Designing a minibinder against an HTH-type transcriptional regulator from Shouchella lehensis

The binder covers a helical surface near the C-terminal end of its target, an HTH-type transcriptional regulator from Shouchella lehensis. This surface mixes hydrophobic and aromatic side chains with several acidic ones, and the 66-residue minibinder meets it with two helices. Nothing here is measured: the structures and the effects on binding all come from computational prediction.

Target sequence: MKQEESFLTMCLYFTSNRFARKMTRIAEEAFKELDIAPSYAYVILLIKNNPGITQQELCSKLSIAPSTSTRFIKKLEGEGLIKRKTRWKTTHFNLSDKGELFSKDVEHALSDLRKQVVTIFGEENADNLAMYLTDLSEIIKEKG

Starting binder: GPLSPEAKRRLRELKQDIDAKNKVYVGARAEAARTGTKEAKQVKDDALYIALQAHGRHAKYANQLQ

The predicted pose of the binder on its target:
Amino acid sequence: MKQEESFLTMCLYFTSNRFARKMTRIAEEAFKELDIAPSYAYVILLIKNNPGITQQELCSKLSIAPSTSTRFIKKLEGEGLIKRKTRWKTTHFNLSDKGELFSKDVEHALSDLRKQVVTIFGEENADNLAMYLTDLSEIIKEKG
Amino acid sequence: GPLSPEAKRRLRELKQDIDAKNKVYVGARAEAARTGTKEAKQVKDDALYIALQAHGRHAKYANQLQ
């Protein structure tokens, strides 16, 4: 193995981002028939499962910046998929009727994504890796 | 090229070690989720590191066979 290339295989920053880009390609294929990018899927599902969720809660659960969540919310509102209500200076989100119907398409696309990942890695390996990444990300949050 | 019988046996043993460590980790993960205690979370994190170390030993050996 060439020593001068170990940085590309042993740097967690580079290797995790390379893996994420490859996973993004798989997700885009699963979502190719939908008019929304895979990244928005998780916002839709969080709102579906947490009616009245706040933007702060979305940011926390998704580990994204407020500016990123604002951009996602603006897109989904523009598509008529989510509704907002503001009370006492706090904004809460729910799916619209259109958003509820669309969420079923999102769930189907995510099921297809899982099938592809399982085909590539095997179910046990895919599940183990997801658990490792989740718990390692939590360790970073605690110590960062 | 084709792996020797001894290399195949050693790879299988390293894989079995990963599986054993991961079983402990998955159990500790479930317990931490159930109790929510700091102590259970630490047991989970320790088991995670042990499972990762087993993966490292397997990968190191596999790389030596190249």

At the start, the binder's helix 1 faces target residues N128, M131, Y132 and D135, while helix 2 faces Y132, D135, L136, I139 and E142. Each round edits the current lead, initially the starting binder, and is compared with it. Edits are always on the binder.

Round 1 is R29V, in helix 1, where the arginine rests against the target's M131 and forms a salt bridge with D135. The edit appears to impair predicted binding, and the starting binder stays. The variant cannot be placed reliably on the target, but a short, uncharged valine presumably has no way to replace the bridge.

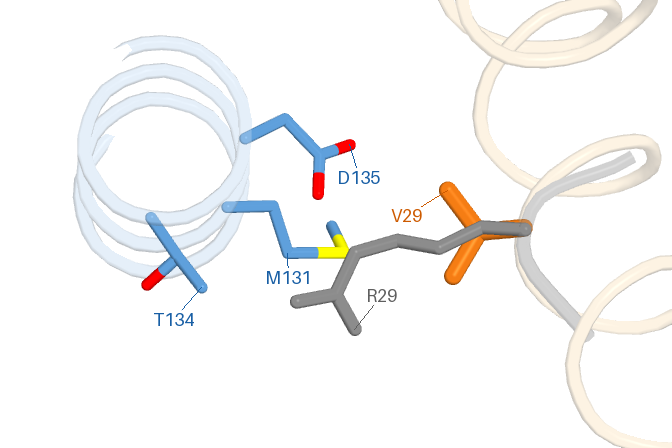
R29V near target M131, T134 and D135, with the old side chain in gray, the new one in orange and target residues in blue. These views use one predicted model apiece and draw its polar contacts as dashes; the text follows the consensus of the predictions, so the two can differ.

Round 2 combines A51T and H58Y in helix 2. A51 only grazes the target's Y132, and H58 has no consistent contact. Predicted binding improves greatly, and this becomes the current lead. T51 now sits against Y132, Y58 stays off the target, and H55 stops pressing on Y132. Threonine may fill a small gap beside the ring, though this pair alone cannot assign the credit.

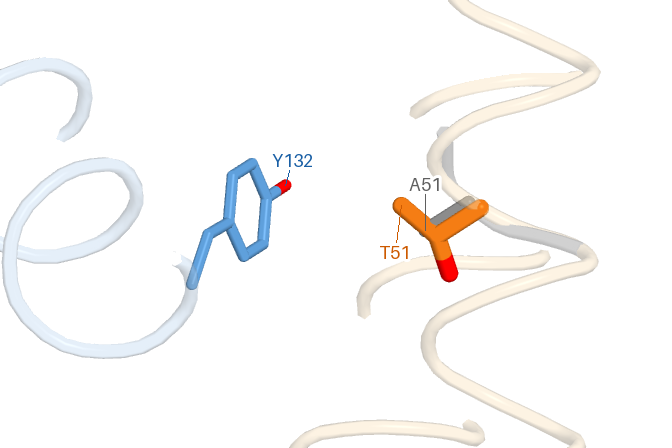
A51T beside target Y132.

Round 3 tries T51I, replacing the threonine that lies against target Y132. Compared with the current lead, it produces much looser modelled binding and is dropped. Isoleucine still touches Y132, so the contacts do not explain the loss. The space may be too tight for the extra carbon, or the hydroxyl may matter.

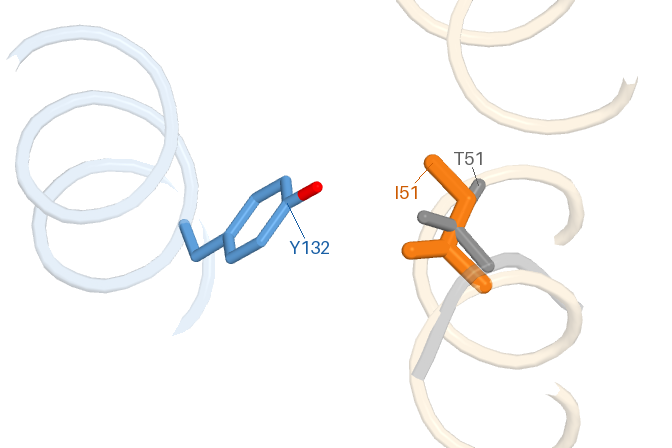
T51I beside target Y132.

Round 4 pairs L48I with L52K in helix 2. Both leucines nestle against the target's Y132 and L136, and L48 also touches D135. With these edits, the predicted hold on the target loosens sharply, so neither is kept. No trustworthy bound arrangement emerges. Lysine would bring a charge into a greasy patch and isoleucine branches closer to the backbone, so either could spoil the fit.

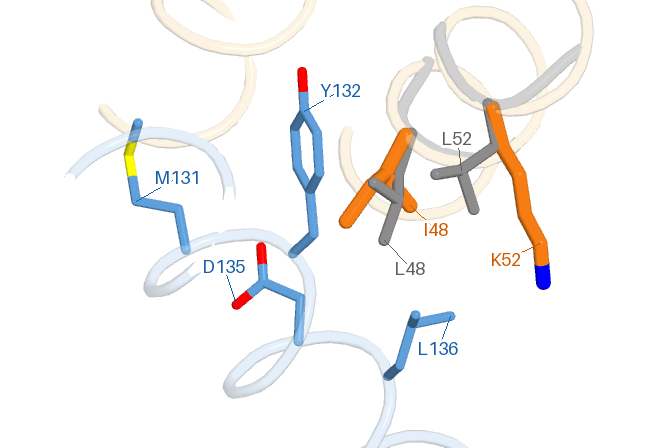
L48I and L52K, overlaid on the earlier design's pose, with target M131, Y132, D135 and L136.

Round 5 makes R12Q and T51A. R12, in helix 1, has no lasting target contact, while T51 leans on Y132. With the current lead as the baseline, the pair lowers predicted affinity by a large margin and is discarded. Q12 stays clear of the target, A51 hardly reaches Y132, and H55 settles back against that ring. Since Y58 is still present, this points to threonine as the likelier source of the round 2 gain, although R12Q keeps the test from being clean.

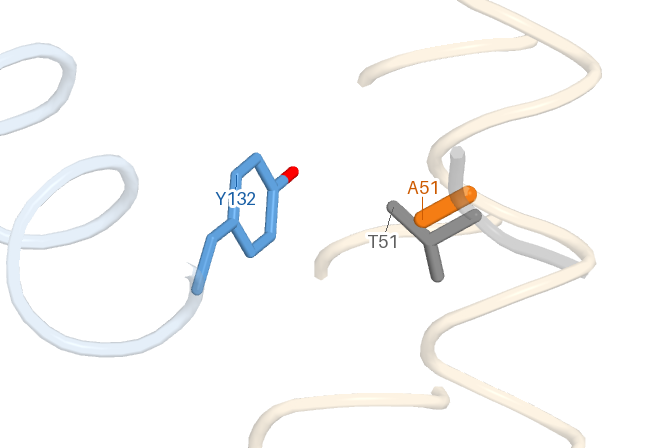
T51A beside target Y132.

Round 6 brings K41N and H55D, both in helix 2. K41 lies against the target's E138 and E142, forming a salt bridge with the latter, and H55 hydrogen-bonds to Y132. The edits appear to impair predicted binding severely, and the lead stands. N41 loses touch with the target and D55 just brushes Y132. The binder's K44 also loses its bridge to D135, and L52 leaves L136. Removing a positive charge and adding a negative one probably suits this acidic surface poorly.

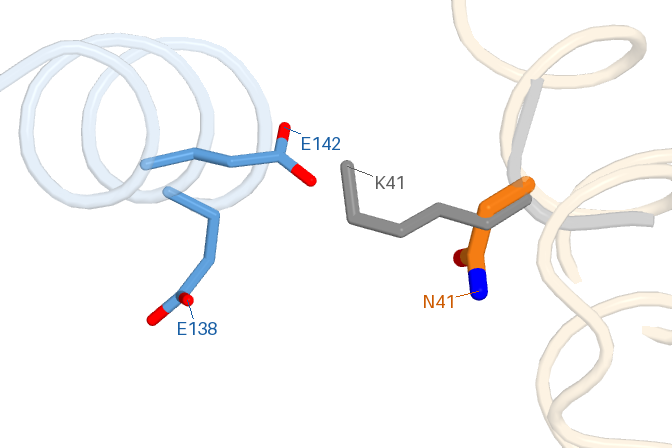
K41N with target E138 and E142.

Round 7 joins R29N in helix 1 with Y49H in helix 2. R29 touches the target's M131 and bridges to D135, while Y49 covers I139. Predicted binding deteriorates heavily, and the variant is set aside. Its position on the target is uncertain. Asparagine, like valine earlier, lacks arginine's reach and charge, and histidine would offer I139 a smaller, more polar ring.

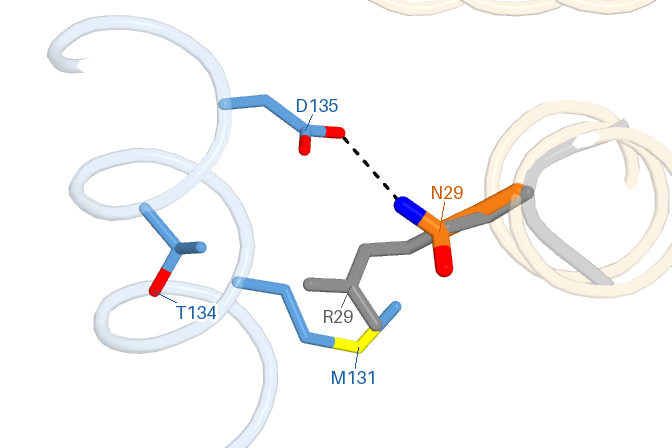
R29N near target M131, T134 and D135.

Round 8 tests T51F and H55V. Both original residues meet the target's Y132, T51 by close contact and H55 through a hydrogen bond. The pair produces far looser computed binding than the current lead and is not retained. No dependable pose is found. Phenylalanine may crowd a spot that already disfavors isoleucine, and valine's side chain cannot hydrogen-bond.

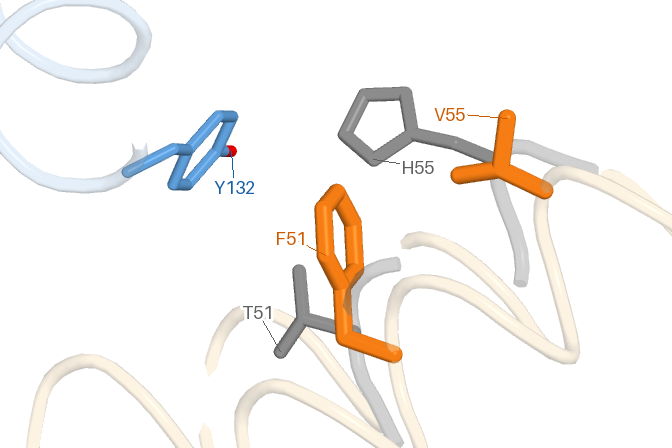
T51F and H55V around target Y132.

Round 9 is N22F with D45E. N22, in helix 1, hydrogen-bonds to the target's N128 and Y132; D45, in helix 2, touches I139 and sits near the like-charged E142. The modelled grip loosens greatly, so the lead is unchanged. F22 rests on N128 and Y132 without those hydrogen bonds. E45 gains a salt bridge to target K143 but remains close to E142. Elsewhere, the binder's Y25 shifts its packing from M131 to D135, K41 loses its bridge to E142, and L52 comes off L136. The new bridge apparently cannot pay for this disruption.

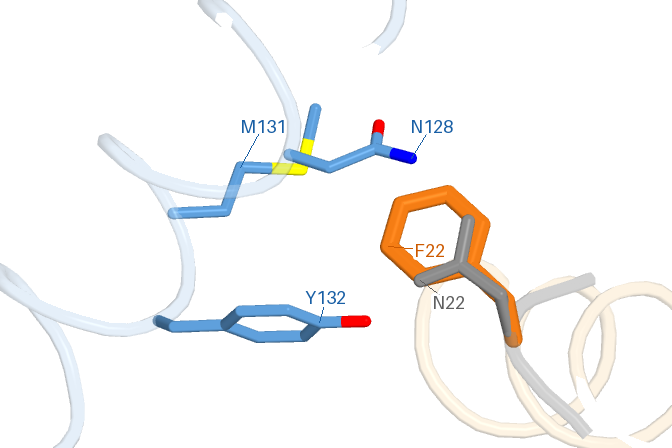
N22F with target N128, M131 and Y132.

Round 10 makes K8Q and D45N. K8, in helix 1, has no regular contact, and D45 again lies on the target's I139 near E142. Against the current lead, the pair raises predicted affinity, and both edits are carried forward. Q8 remains away from the target, while N45 keeps the I139 contact without the charge clash. Swapping an acid for an amide of similar size is the plausible explanation, but K8Q is never tested separately.

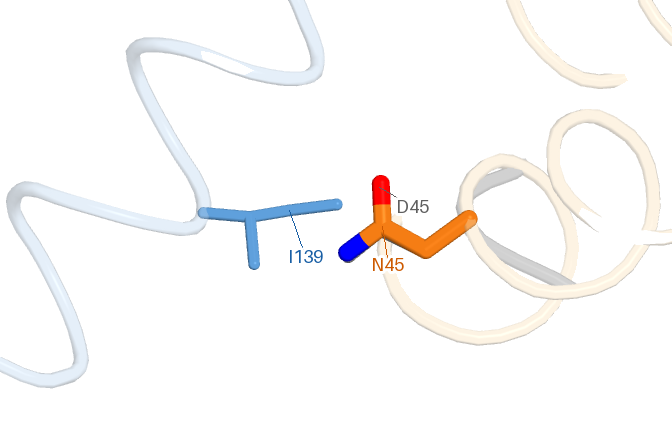
D45N beside target I139.

Round 11 tries E39K and Q53E, at helix 2 positions with no stable target contact. They appear to have essentially no effect on predicted binding and are not adopted. Neither new side chain engages the target, so these charges are probably too remote to matter much.

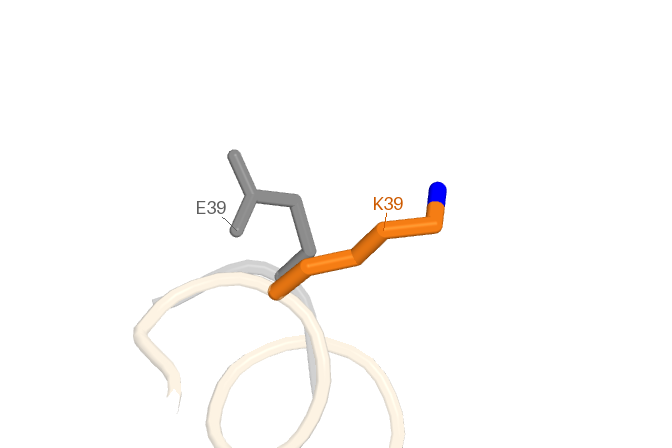
E39K, with no target residue close enough to draw.

Round 12 combines K23A in helix 1 with Q53E, and neither original residue holds a contact with the target. Predicted binding stays about level, and the lead remains. A23 and E53 are also out of contact, consistent with both positions lying outside the interface.

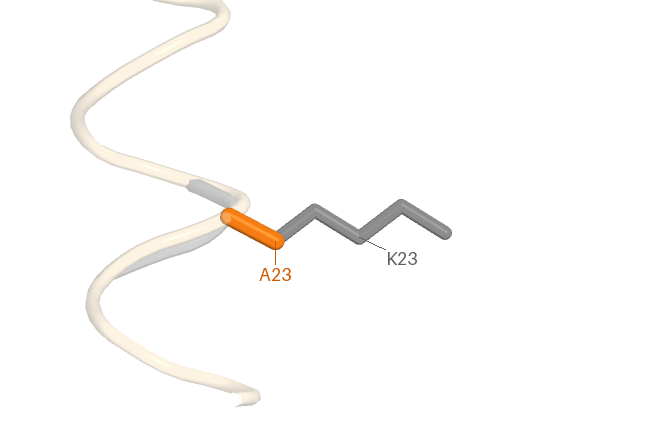
K23A, with no target residue near enough to show.

Round 13 takes K23A alone, removing the same noncontacting lysine. It produces roughly equivalent modelled binding and is not kept. Alanine makes no contact either, which suggests that the previous result was not hiding two opposing effects.

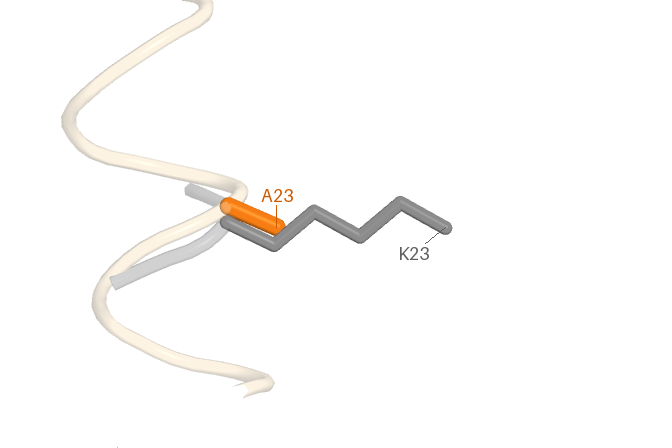
K23A on its own, with no target residue within drawing range.

Round 14 is N63D, near the end of helix 2, where the asparagine has no persistent target contact. The predicted hold tightens, and this becomes the current lead. D63 comes into marginal contact with the target's K2. Attraction between acid and lysine could help, but so faint a contact explains the gain only tentatively.

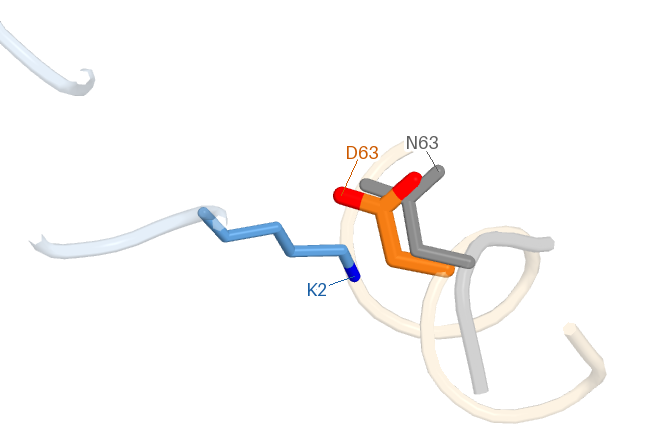
N63D with target K2.

Round 15 makes L48E, changing a leucine seated against the target's Y132 and L136. Relative to the current lead, it lowers predicted affinity steeply and is dropped. The variant has no reliable placement. Glutamate would bury a charge in a hydrophobic patch near the acidic D135, and this single edit shows that position 48 is sensitive in its own right.

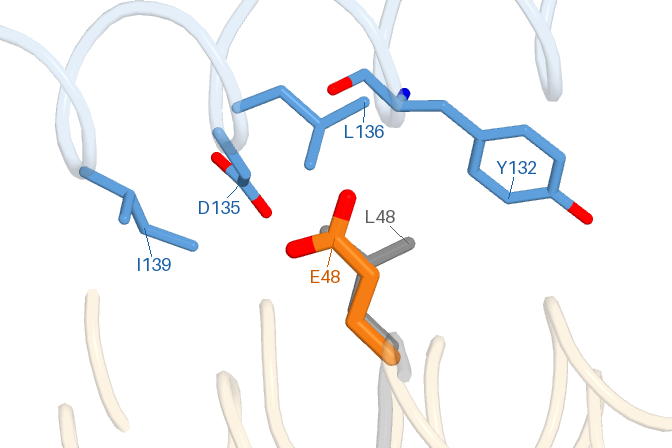
L48E, overlaid on the earlier design's pose, with target Y132, D135, L136 and I139.

Round 16 pairs Y25I with R29I in helix 1. Y25 lies against the target's M131 and Y132 and hydrogen-bonds to D135 and the M131 backbone; R29 touches M131 and bridges to D135. The edits appear to weaken predicted binding drastically, and the lead stays. The bound arrangement is unresolved, but isoleucines could supply none of those polar interactions, so hydrophobic bulk alone seems inadequate here.

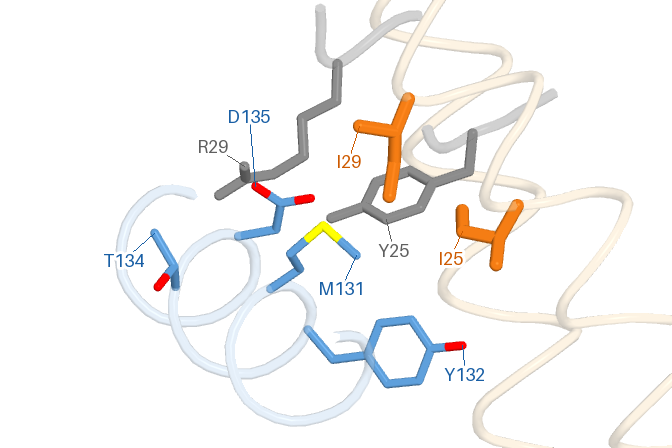
Y25I and R29I with target M131, Y132, T134 and D135.

Round 17 tests Y25F and L52I. Y25 has the same ring contacts and hydrogen bonds, and L52 spans the target's Y132 and L136. Predicted binding falls far below the current lead, and neither edit is kept. F25 touches Y132 and D135 without hydrogen bonding, I52 retains only L136, and the binder's V26 now meets M131. The missing hydroxyl, the altered branching or both may be responsible.

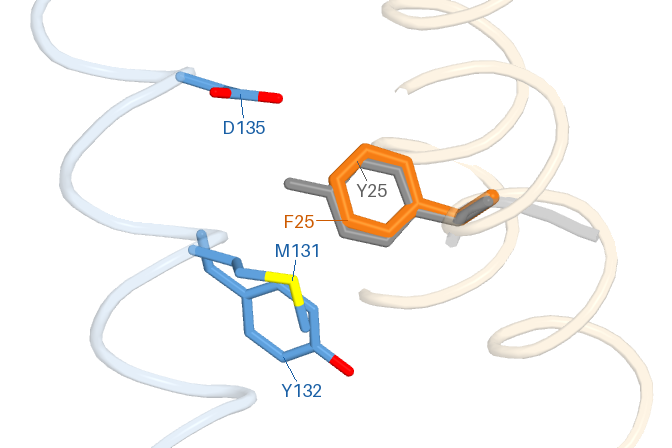
Y25F with target M131, Y132 and D135.

The best design overall is the round 14 lead, carrying K8Q, D45N, A51T, H58Y and N63D. It is predicted to bind far better than the start, with a confidently modelled interface. In that model H55 both hydrogen-bonds to and rests against target Y132, while K41 and D63 are not among the steady contacts.

Final binder: GPLSPEAQRRLRELKQDIDAKNKVYVGARAEAARTGTKEAKQVKNDALYITLQAHGRYAKYADQLQ

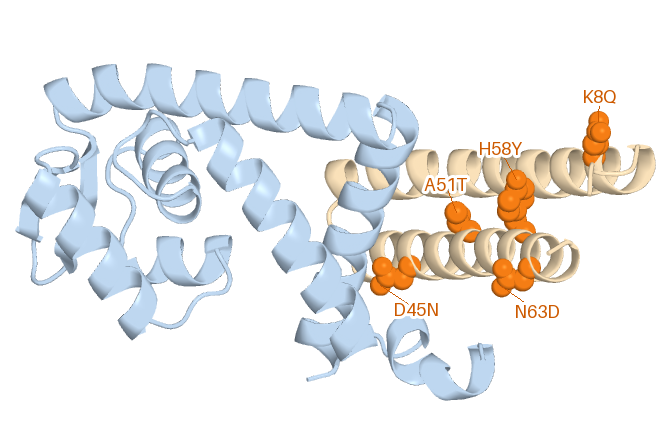
The whole final complex, with the target in pale blue, the binder in pale orange and side chains that differ from the start as orange spheres.

The predictions favor a binder that surrounds the target's Y132 closely and gives D135 polar and positive partners. On helix 1, that means an amide at 22 for N128 and Y132, tyrosine at 25 for D135 and the M131 backbone, and arginine at 29 to reach across M131 to D135. On helix 2, it means lysine at 44 for D135, leucines at 48 and 52 over Y132 and L136, and a hydrogen-bonding histidine at 55. Threonine is preferred at 51, where the smaller and larger replacements all fare poorly. Tyrosine at 49 and a neutral amide at 45 cover I139, and an acid at 63 is favored, possibly because of target K2. Several of these preferences rest on paired edits, and K44 is never varied.

The models argue against charges in the leucine patch, acids facing D135 or E142, and trading hydrogen-bonding side chains for purely hydrophobic ones. The edits tried at binder positions 23, 39 and 53 make little predicted difference.